# Side-chain replacements in a minibinder against a DUF3846 domain-containing protein

This site on a DUF3846 domain-containing protein from Hyphomicrobiales poses a mixed chemical problem. A binder has to cover nonpolar side chains while offering hydrogen bonds to an exposed strand edge and a nearby arginine. All structures and outcomes here are computed predictions, untested by experiment.

Target sequence: MVRANTAYVLDPETTIFKPVELQVDLGIRPLYAIIGCRLLEVVRFDERHTLFVDEEGLQDGLTAFTIFEGFPQPIAGKIVLVGGDGSTPYTSPLISLEDVAKHFKCCRPVLDPVFAKADEISPGGIIIAGALAGLQCRIERRAPTLVEGEA

Starting minibinder, 67 residues: GIRTLRVPAKMTSKEGNSKYRVIEMNVDADDEEAVAKAIGKALLQHIMAAGMQPEMTSLTISFKFVN

Computed backbone of the complex, before any changes:
Amino acid sequence: MVRANTAYVLDPETTIFKPVELQVDLGIRPLYAIIGCRLLEVVRFDERHTLFVDEEGLQDGLTAFTIFEGFPQPIAGKIVLVGGDGSTPYTSPLISLEDVAKHFKCCRPVLDPVFAKADEISPGGIIIAGALAGLQCRIERRAPTLVEGEA
Amino acid sequence: GIRTLRVPAKMTSKEGNSKYRVIEMNVDADDEEAVAKAIGKALLQHIMAAGMQPEMTSLTISFKFVN
């Protein structure tokens, strides 16, 4: 008999926040597959819920990240929420997708290079050659997009 | 040789207020891969710091060797 519980998965790149089915007998293996990481980190969501995140997510280069309300650093990569204290077996969340989503903001950095001024502009108005002088960055901030899960 | 890479950032709010940050790193300027990684690390640190400040909507980052 295969036991399954619901988990919520947030992907800050797409902003999609949806429930997924986890097979309880597989322990932590599905979490590694969902997040796509080498090491998991446990972050407490509240008294009865736990987040799993990529422990090395901020080391994987510039990517979309999530600001979790009250947590002191950004979270890179996908986030998985489960019920319980992080020990197995995990339980299904006791809080709705909507109520969880209120605590997250998905952030996408958008980079524009800044080139040193060229003396002339090429035909067609395109600057072909210039020294890179810096970067302009905007941070797009969006609430999670709630999607009903179809396991 | 080892040189100091200076990576200043100006973070700007919607209202036009600015905050400044500077990251300095020692890196082998002749090792192109090491230089690229150092720049990327400094950029990431600046962007993450700006992300934690919701009033900051943009930042301008530059980089140069200072010795």

The binder's first helix lies against target Leu58, Leu62, Phe65 and Pro74, and its third strand pairs with target Leu135, Cys137 and Ile139. The helix end and following loop make backbone hydrogen bonds to target Arg141. Each round modifies the reference, meaning the best design so far.

## Round 1: I47M/P54L/L59F

With I47M/P54L/L59F, recognition of the target is predicted to deteriorate. In the reference, binder Ile47 meets target Leu62, Pro109 and Cys137, loop residue Pro54 grazes target Arg141, and strand residue Leu59 pairs with target Cys137. The variant cannot be placed reliably, and no single replacement can be blamed.

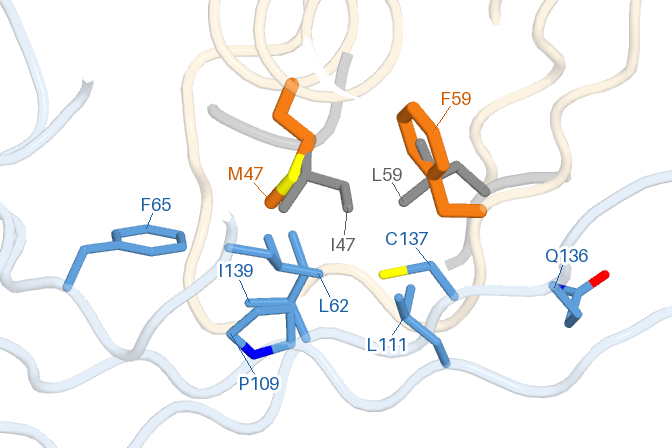
I47M and L59F are overlaid on the reference pose near target Leu62, Pro109 and Cys137, with old side chains gray, new ones orange and target residues blue. Throughout, dashed lines are the polar contacts of just the one model drawn; the text goes by what most predictions agree on, which may be fewer bonds.

## Round 2: M52Y

As a variant of the reference, M52Y is a weaker predicted binder. Binder Met52, at the helix end, rests on target Pro72, Gln73 and Pro74. Tyrosine yields no dependable pose, perhaps because a rigid ring fits this loop less easily than a flexible chain.

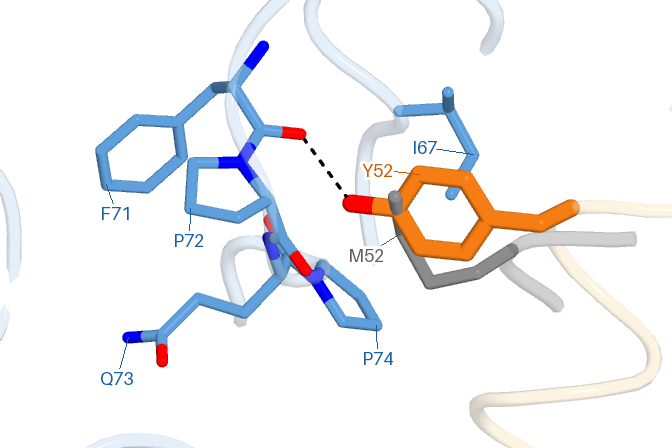
M52Y is shown beside target Pro72, Gln73 and Pro74.

## Round 3: I47R/Q53M/L59V

Of the reference and I47R/Q53M/L59V, the better predicted binder is the reference. The variant's placement is uncertain. Arginine would bring charge into binder Ile47's nonpolar surroundings, a plausible cost. However, binder Gln53, whose backbone bonds to target Arg141, and strand residue Leu59 also change.

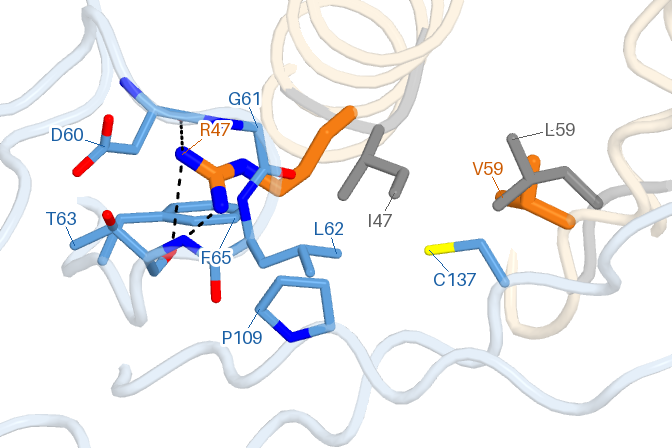
I47R and L59V appear with target Leu62, Pro109 and Cys137.

## Round 4: P54Y

Should P54Y be made, binding is expected to weaken. Binder Pro54 only brushes target Arg141, so direct contacts do not explain why the variant lacks a convincing pose. Proline may instead help shape the loop.

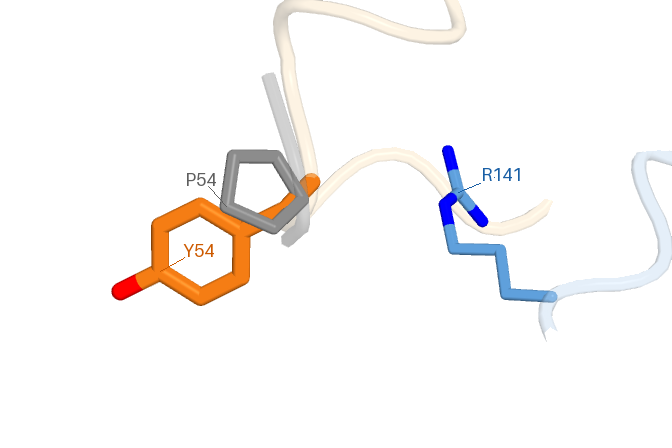
P54Y is shown next to target Arg141.

## Round 5: I47M/M56R/T57K

I47M/M56R/T57K is modelled as a weaker binder than the reference, without a trustworthy pose. Binder Met56 and Thr57 originally bond through their backbones to target Arg141 and Ile139, respectively. Positive charge near that arginine may be unfavorable, although the loss of binder Ile47 could also matter.

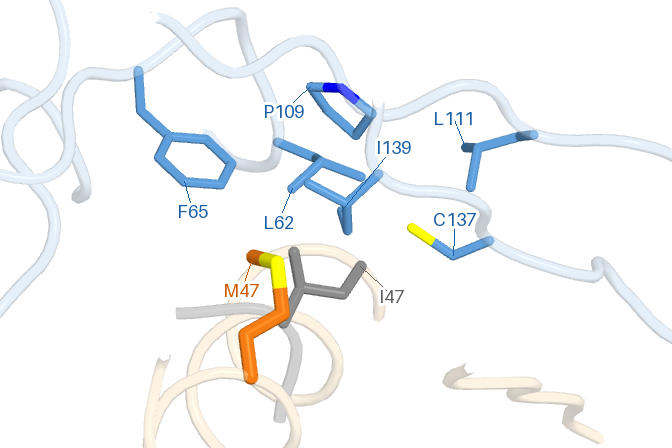
I47M appears among target Leu62, Pro109 and Cys137.

## Round 6: T60W

Between the reference and T60W, neither is predicted to bind clearly better. Binder Thr60 hydrogen-bonds to target Gln136, whereas tryptophan spreads over target Val114 and Ala133 through Gln136. The wider coverage may offset losing that bond and the pairing of binder Thr57 with target Ile139. Threonine stays.

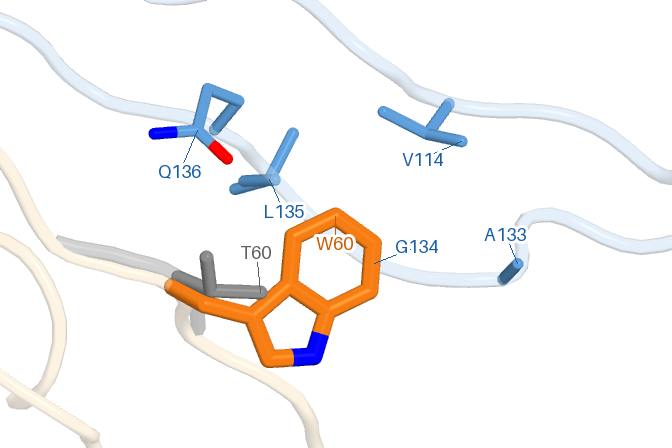
T60W is shown with target Val114 and Ala133 through Gln136.

## Round 7: L43Q/G51D

With L43Q/G51D, predicted recognition deteriorates, and no reliable complex emerges. In the reference helix, Leu43 touches target Leu135, and the Gly51 backbone bonds to target Arg141. Both replacements put polar groups near nonpolar surface, where shedding water is probably costly.

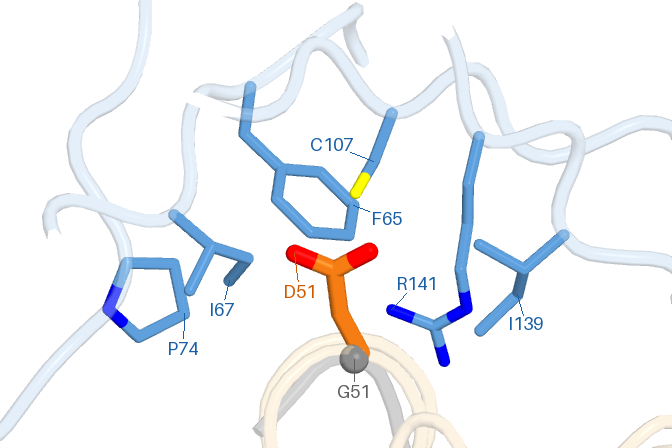
G51D is overlaid on the reference pose near target Phe65, Ile67, Cys107 and Arg141.

## Round 8: L59N/F63T

L59N/F63T is a weaker computed binder than the reference. Binder Leu59 lies against target Cys137, and binder Phe63 against target Leu132 and Gly134. Smaller, polar residues probably give up this strand's nonpolar contacts, though the variant's pose is too uncertain to tell.

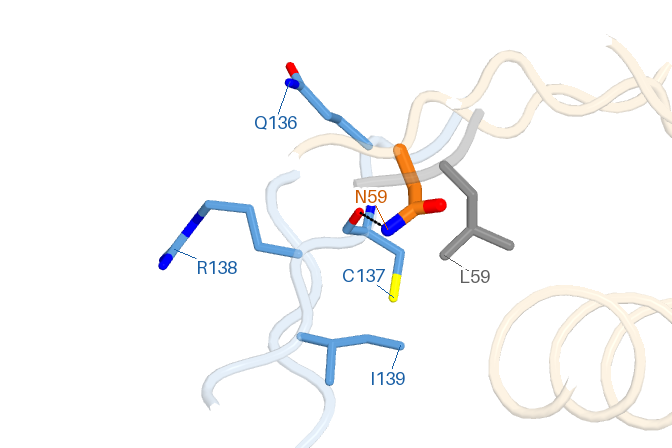
L59N appears beside target Gln136 through Ile139.

## Round 9: M56E/T57V

Of the reference and M56E/T57V, predictions favor the reference. Glutamate might attract target Arg141, and valine resembles threonine in shape, yet the variant finds no credible placement. The original contacts, to target Arg141 and Ile139, use the binder's backbone and leave this unexplained.

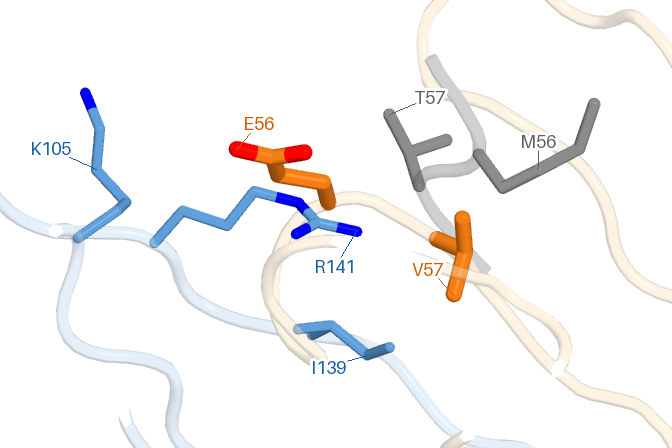
M56E and T57V are overlaid on the reference pose near target Lys105, Ile139 and Arg141.

## Round 10: L44Y/T60S

Should L44Y/T60S be made, recognition is expected to continue about unaltered. Binder Tyr44 keeps leucine's contact with target Leu62, reaches target Gly61 and Leu58, and hydrogen-bonds to the latter's backbone. Binder Met48 meanwhile loses target Leu58, suggesting an even trade, and binder Ser60 still bonds to target Gln136. The starting design remains the reference.

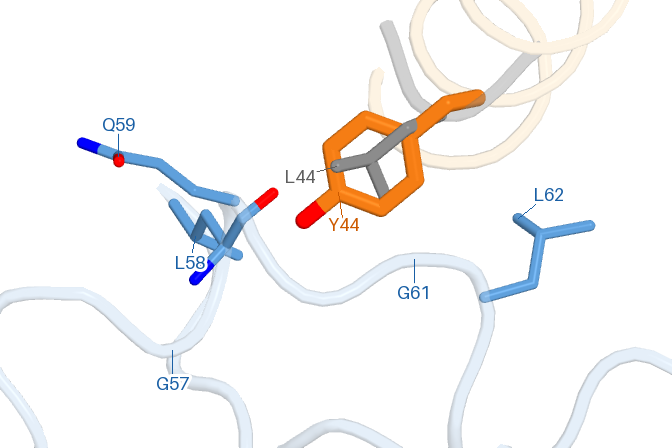
L44Y is shown with target Leu58, Gly61 and Leu62.

## Round 11: G51L

As a variant of the reference, G51L is a far stronger predicted binder. This helix position keeps its backbone bond to target Arg141, and the new side chain settles among target Phe65, Ile67, Pro74, Cys107 and Ile139. Leucine appears to fill a hydrophobic pocket that glycine leaves empty.

Binder Met48 loses target Phe65, while binder Leu5 and Phe63 gain contact with target Ile126. G51L is carried forward.

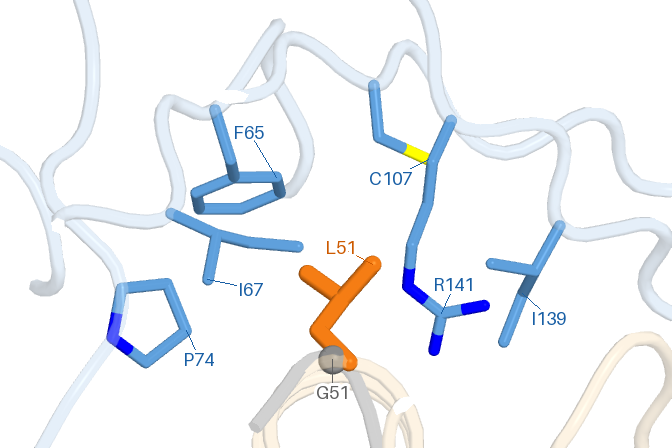
G51L appears among target Phe65, Ile67, Pro74, Cys107, Ile139 and Arg141.

## Round 12: M52Y

Of the new reference and its M52Y variant, the better predicted binder is the reference. Tyrosine covers target Pro72, Gln73 and Pro74 as methionine does, and contacts are even added elsewhere. The contacts therefore do not explain the decline, though the ring may fit awkwardly.

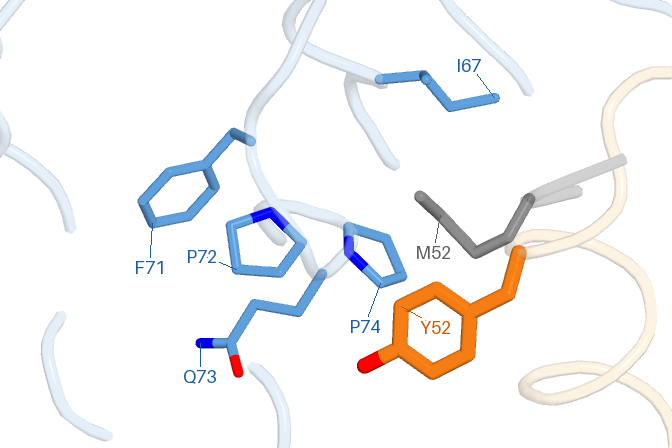
M52Y is shown with target Ile67 and Phe71 through Pro74.

## Round 13: M52Y/K64Q/F65T

With M52Y/K64Q/F65T, recognition is predicted to deteriorate sharply. Binder Tyr52 and Thr65 add hydrogen bonds to the backbones of target Gln73 and Gly124, respectively, while binder position 64 stays peripheral. Binder Phe63 loses target Ile126. Removing an aromatic ring from the strand may compound the tyrosine penalty, but K64Q and F65T are not tested separately.

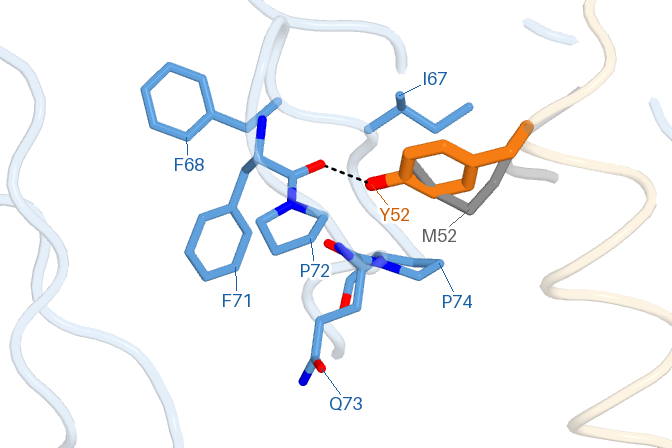
M52Y appears beside target Phe68 and Phe71 through Pro74.

## Round 14: L59M/S62L

L59M/S62L is modelled as a stronger binder than the reference. Binder Met59 keeps leucine's pairing and packing with target Cys137 and adds a backbone hydrogen bond to target Gln136. Binder Leu62, like serine, only skims target Ala133 and Gly134.

Some contacts with target Gly124 and Ile126 disappear, so the source of the gain is unclear. Both replacements are carried forward.

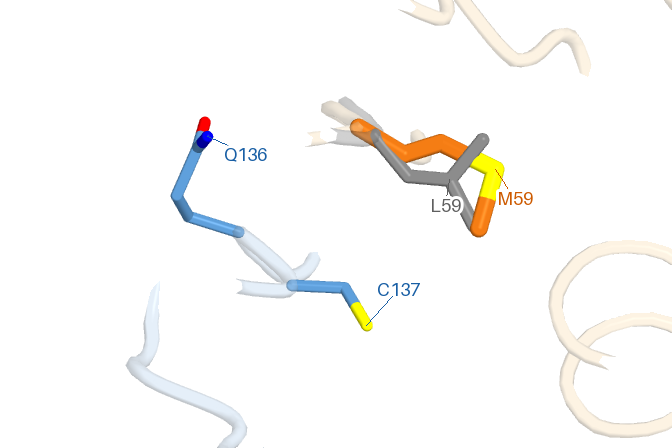
L59M is shown against target Gln136 and Cys137.

## Round 15: L51Y/M59R/I61R

Between the reference and L51Y/M59R/I61R, the reference is by far the better predicted binder. The variant has no well-defined pose. Tyrosine may overfill the pocket around binder Leu51, and the arginines put charge where binder Met59 and Ile61 pair with target Cys137 and Leu135. Any of these could be responsible.

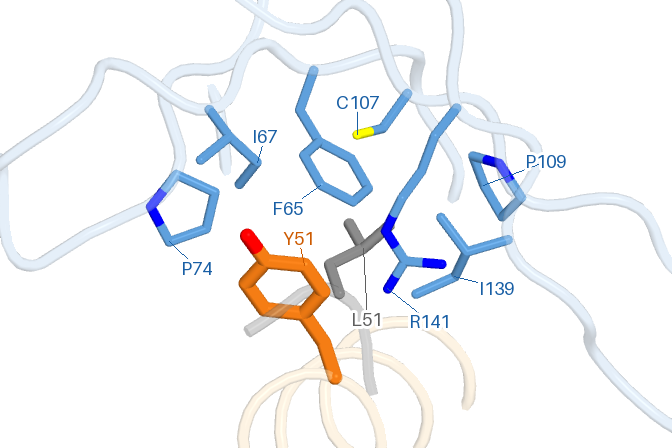
L51Y appears among target Phe65, Ile67, Pro74 and Cys107.

## Round 16: M52L

Should M52L be made, predicted recognition stays about the same. Leucine preserves the contacts with target Pro72, Gln73 and Pro74, suggesting that this loop accepts aliphatic chains of similar size more readily than tyrosine. Methionine is retained.

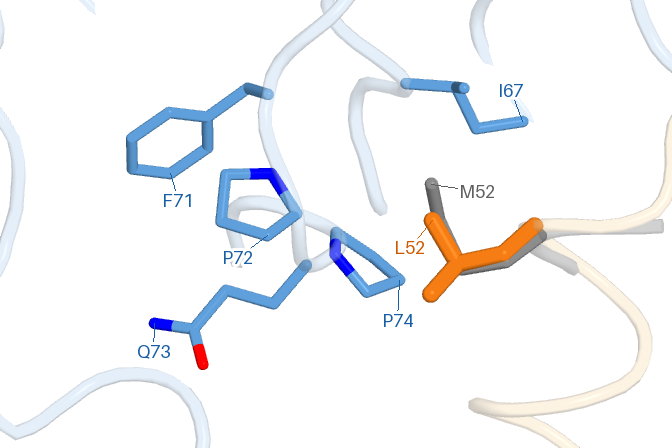
M52L is shown beside target Pro72, Gln73 and Pro74.

## Round 17: A49D

A49D is predicted to bind about as effectively as the reference. Neither residue at this helix position makes lasting contact with the target, which probably explains why charge is tolerated. Alanine stays.

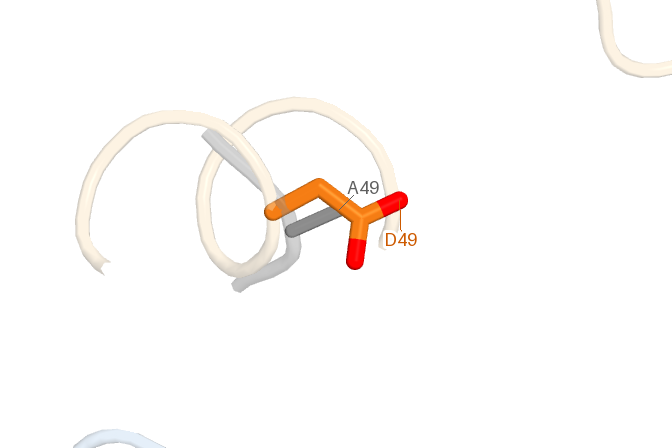
A49D is shown with no target residue close enough to draw.

## Round 18: T57S/S58I

Of the reference and T57S/S58I, neither is the clearly better computed binder. Binder Ile58 lies more fully against target Gln136 than serine does, but binder Ser57 loses the backbone pairing with target Ile139. Binder Leu51 exchanges target Ile67 for Ile139. Gains and losses seem to cancel, and the reference stands.

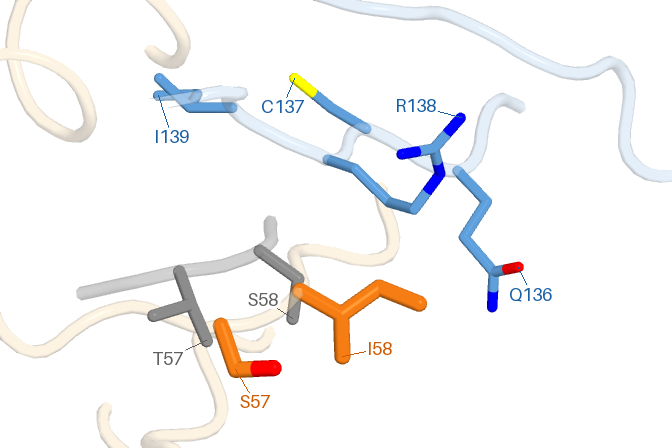
T57S and S58I appear alongside target Gln136 through Ile139.

## Round 19: L43V/M48W/M56I

With L43V/M48W/M56I, recognition is predicted to improve. Binder Trp48 keeps methionine's contacts with target Leu58 and Pro74 and adds target Phe65. The shorter binder Val43 retains target Leu135 but releases target Leu111, which binder Ile47 picks up. Binder Ile56 preserves the backbone bond to target Arg141.

The broad indole may cover its nonpolar patch better, although its contribution is not isolated. All three replacements are kept.

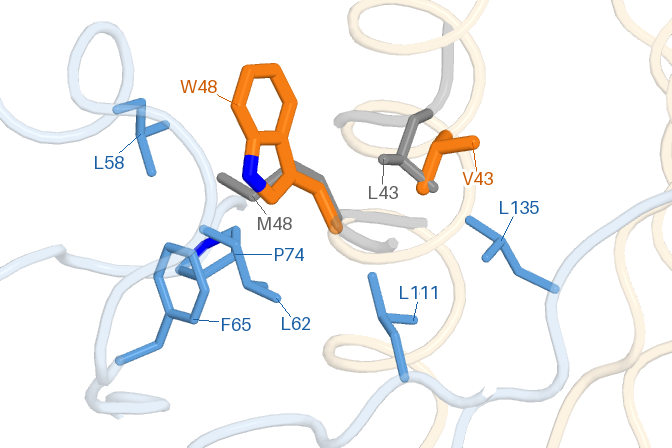
M48W and L43V are shown with target Leu58, Phe65, Pro74, Leu111 and Leu135.

## What this target wants from a binder

The best design overall carries L43V/M48W/G51L/M56I/L59M/S62L and is predicted to bind far better than the start.

Final sequence: GIRTLRVPAKMTSKEGNSKYRVIEMNVDADDEEAVAKAIGKAVLQHIWAALMQPEITSMTILFKFVN

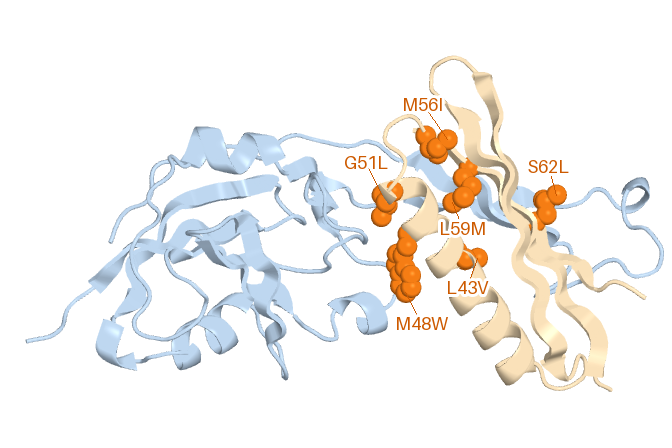
The final complex is shown with the target pale blue, the binder pale orange and side chains that differ from the start as orange spheres.

The predictions most clearly favor leucine at binder position 51, in the pocket lined by target Phe65, Ile67, Pro74 and Cys107. Around it they favor a nonpolar helix face, with Ile47, methionine or leucine at 52, and Val43 and Trp48, which are supported only together with loop residue Ile56.

The helix end and loop should present backbone groups to target Arg141, with proline at binder position 54. Binder positions 57, 59, 61 and 63 pair with the target strand, and the favored design has nonpolar Met59, Ile61 and Phe63 there. Binder positions 44, 49 and 60 tolerate the alternatives tried.

The predictions argue against tyrosine at binder positions 52 and 54. They also disfavor charged or polar replacements at 43, 47, 51, 56, 59, 61, 63 and 65, although that evidence comes entirely from combined replacements.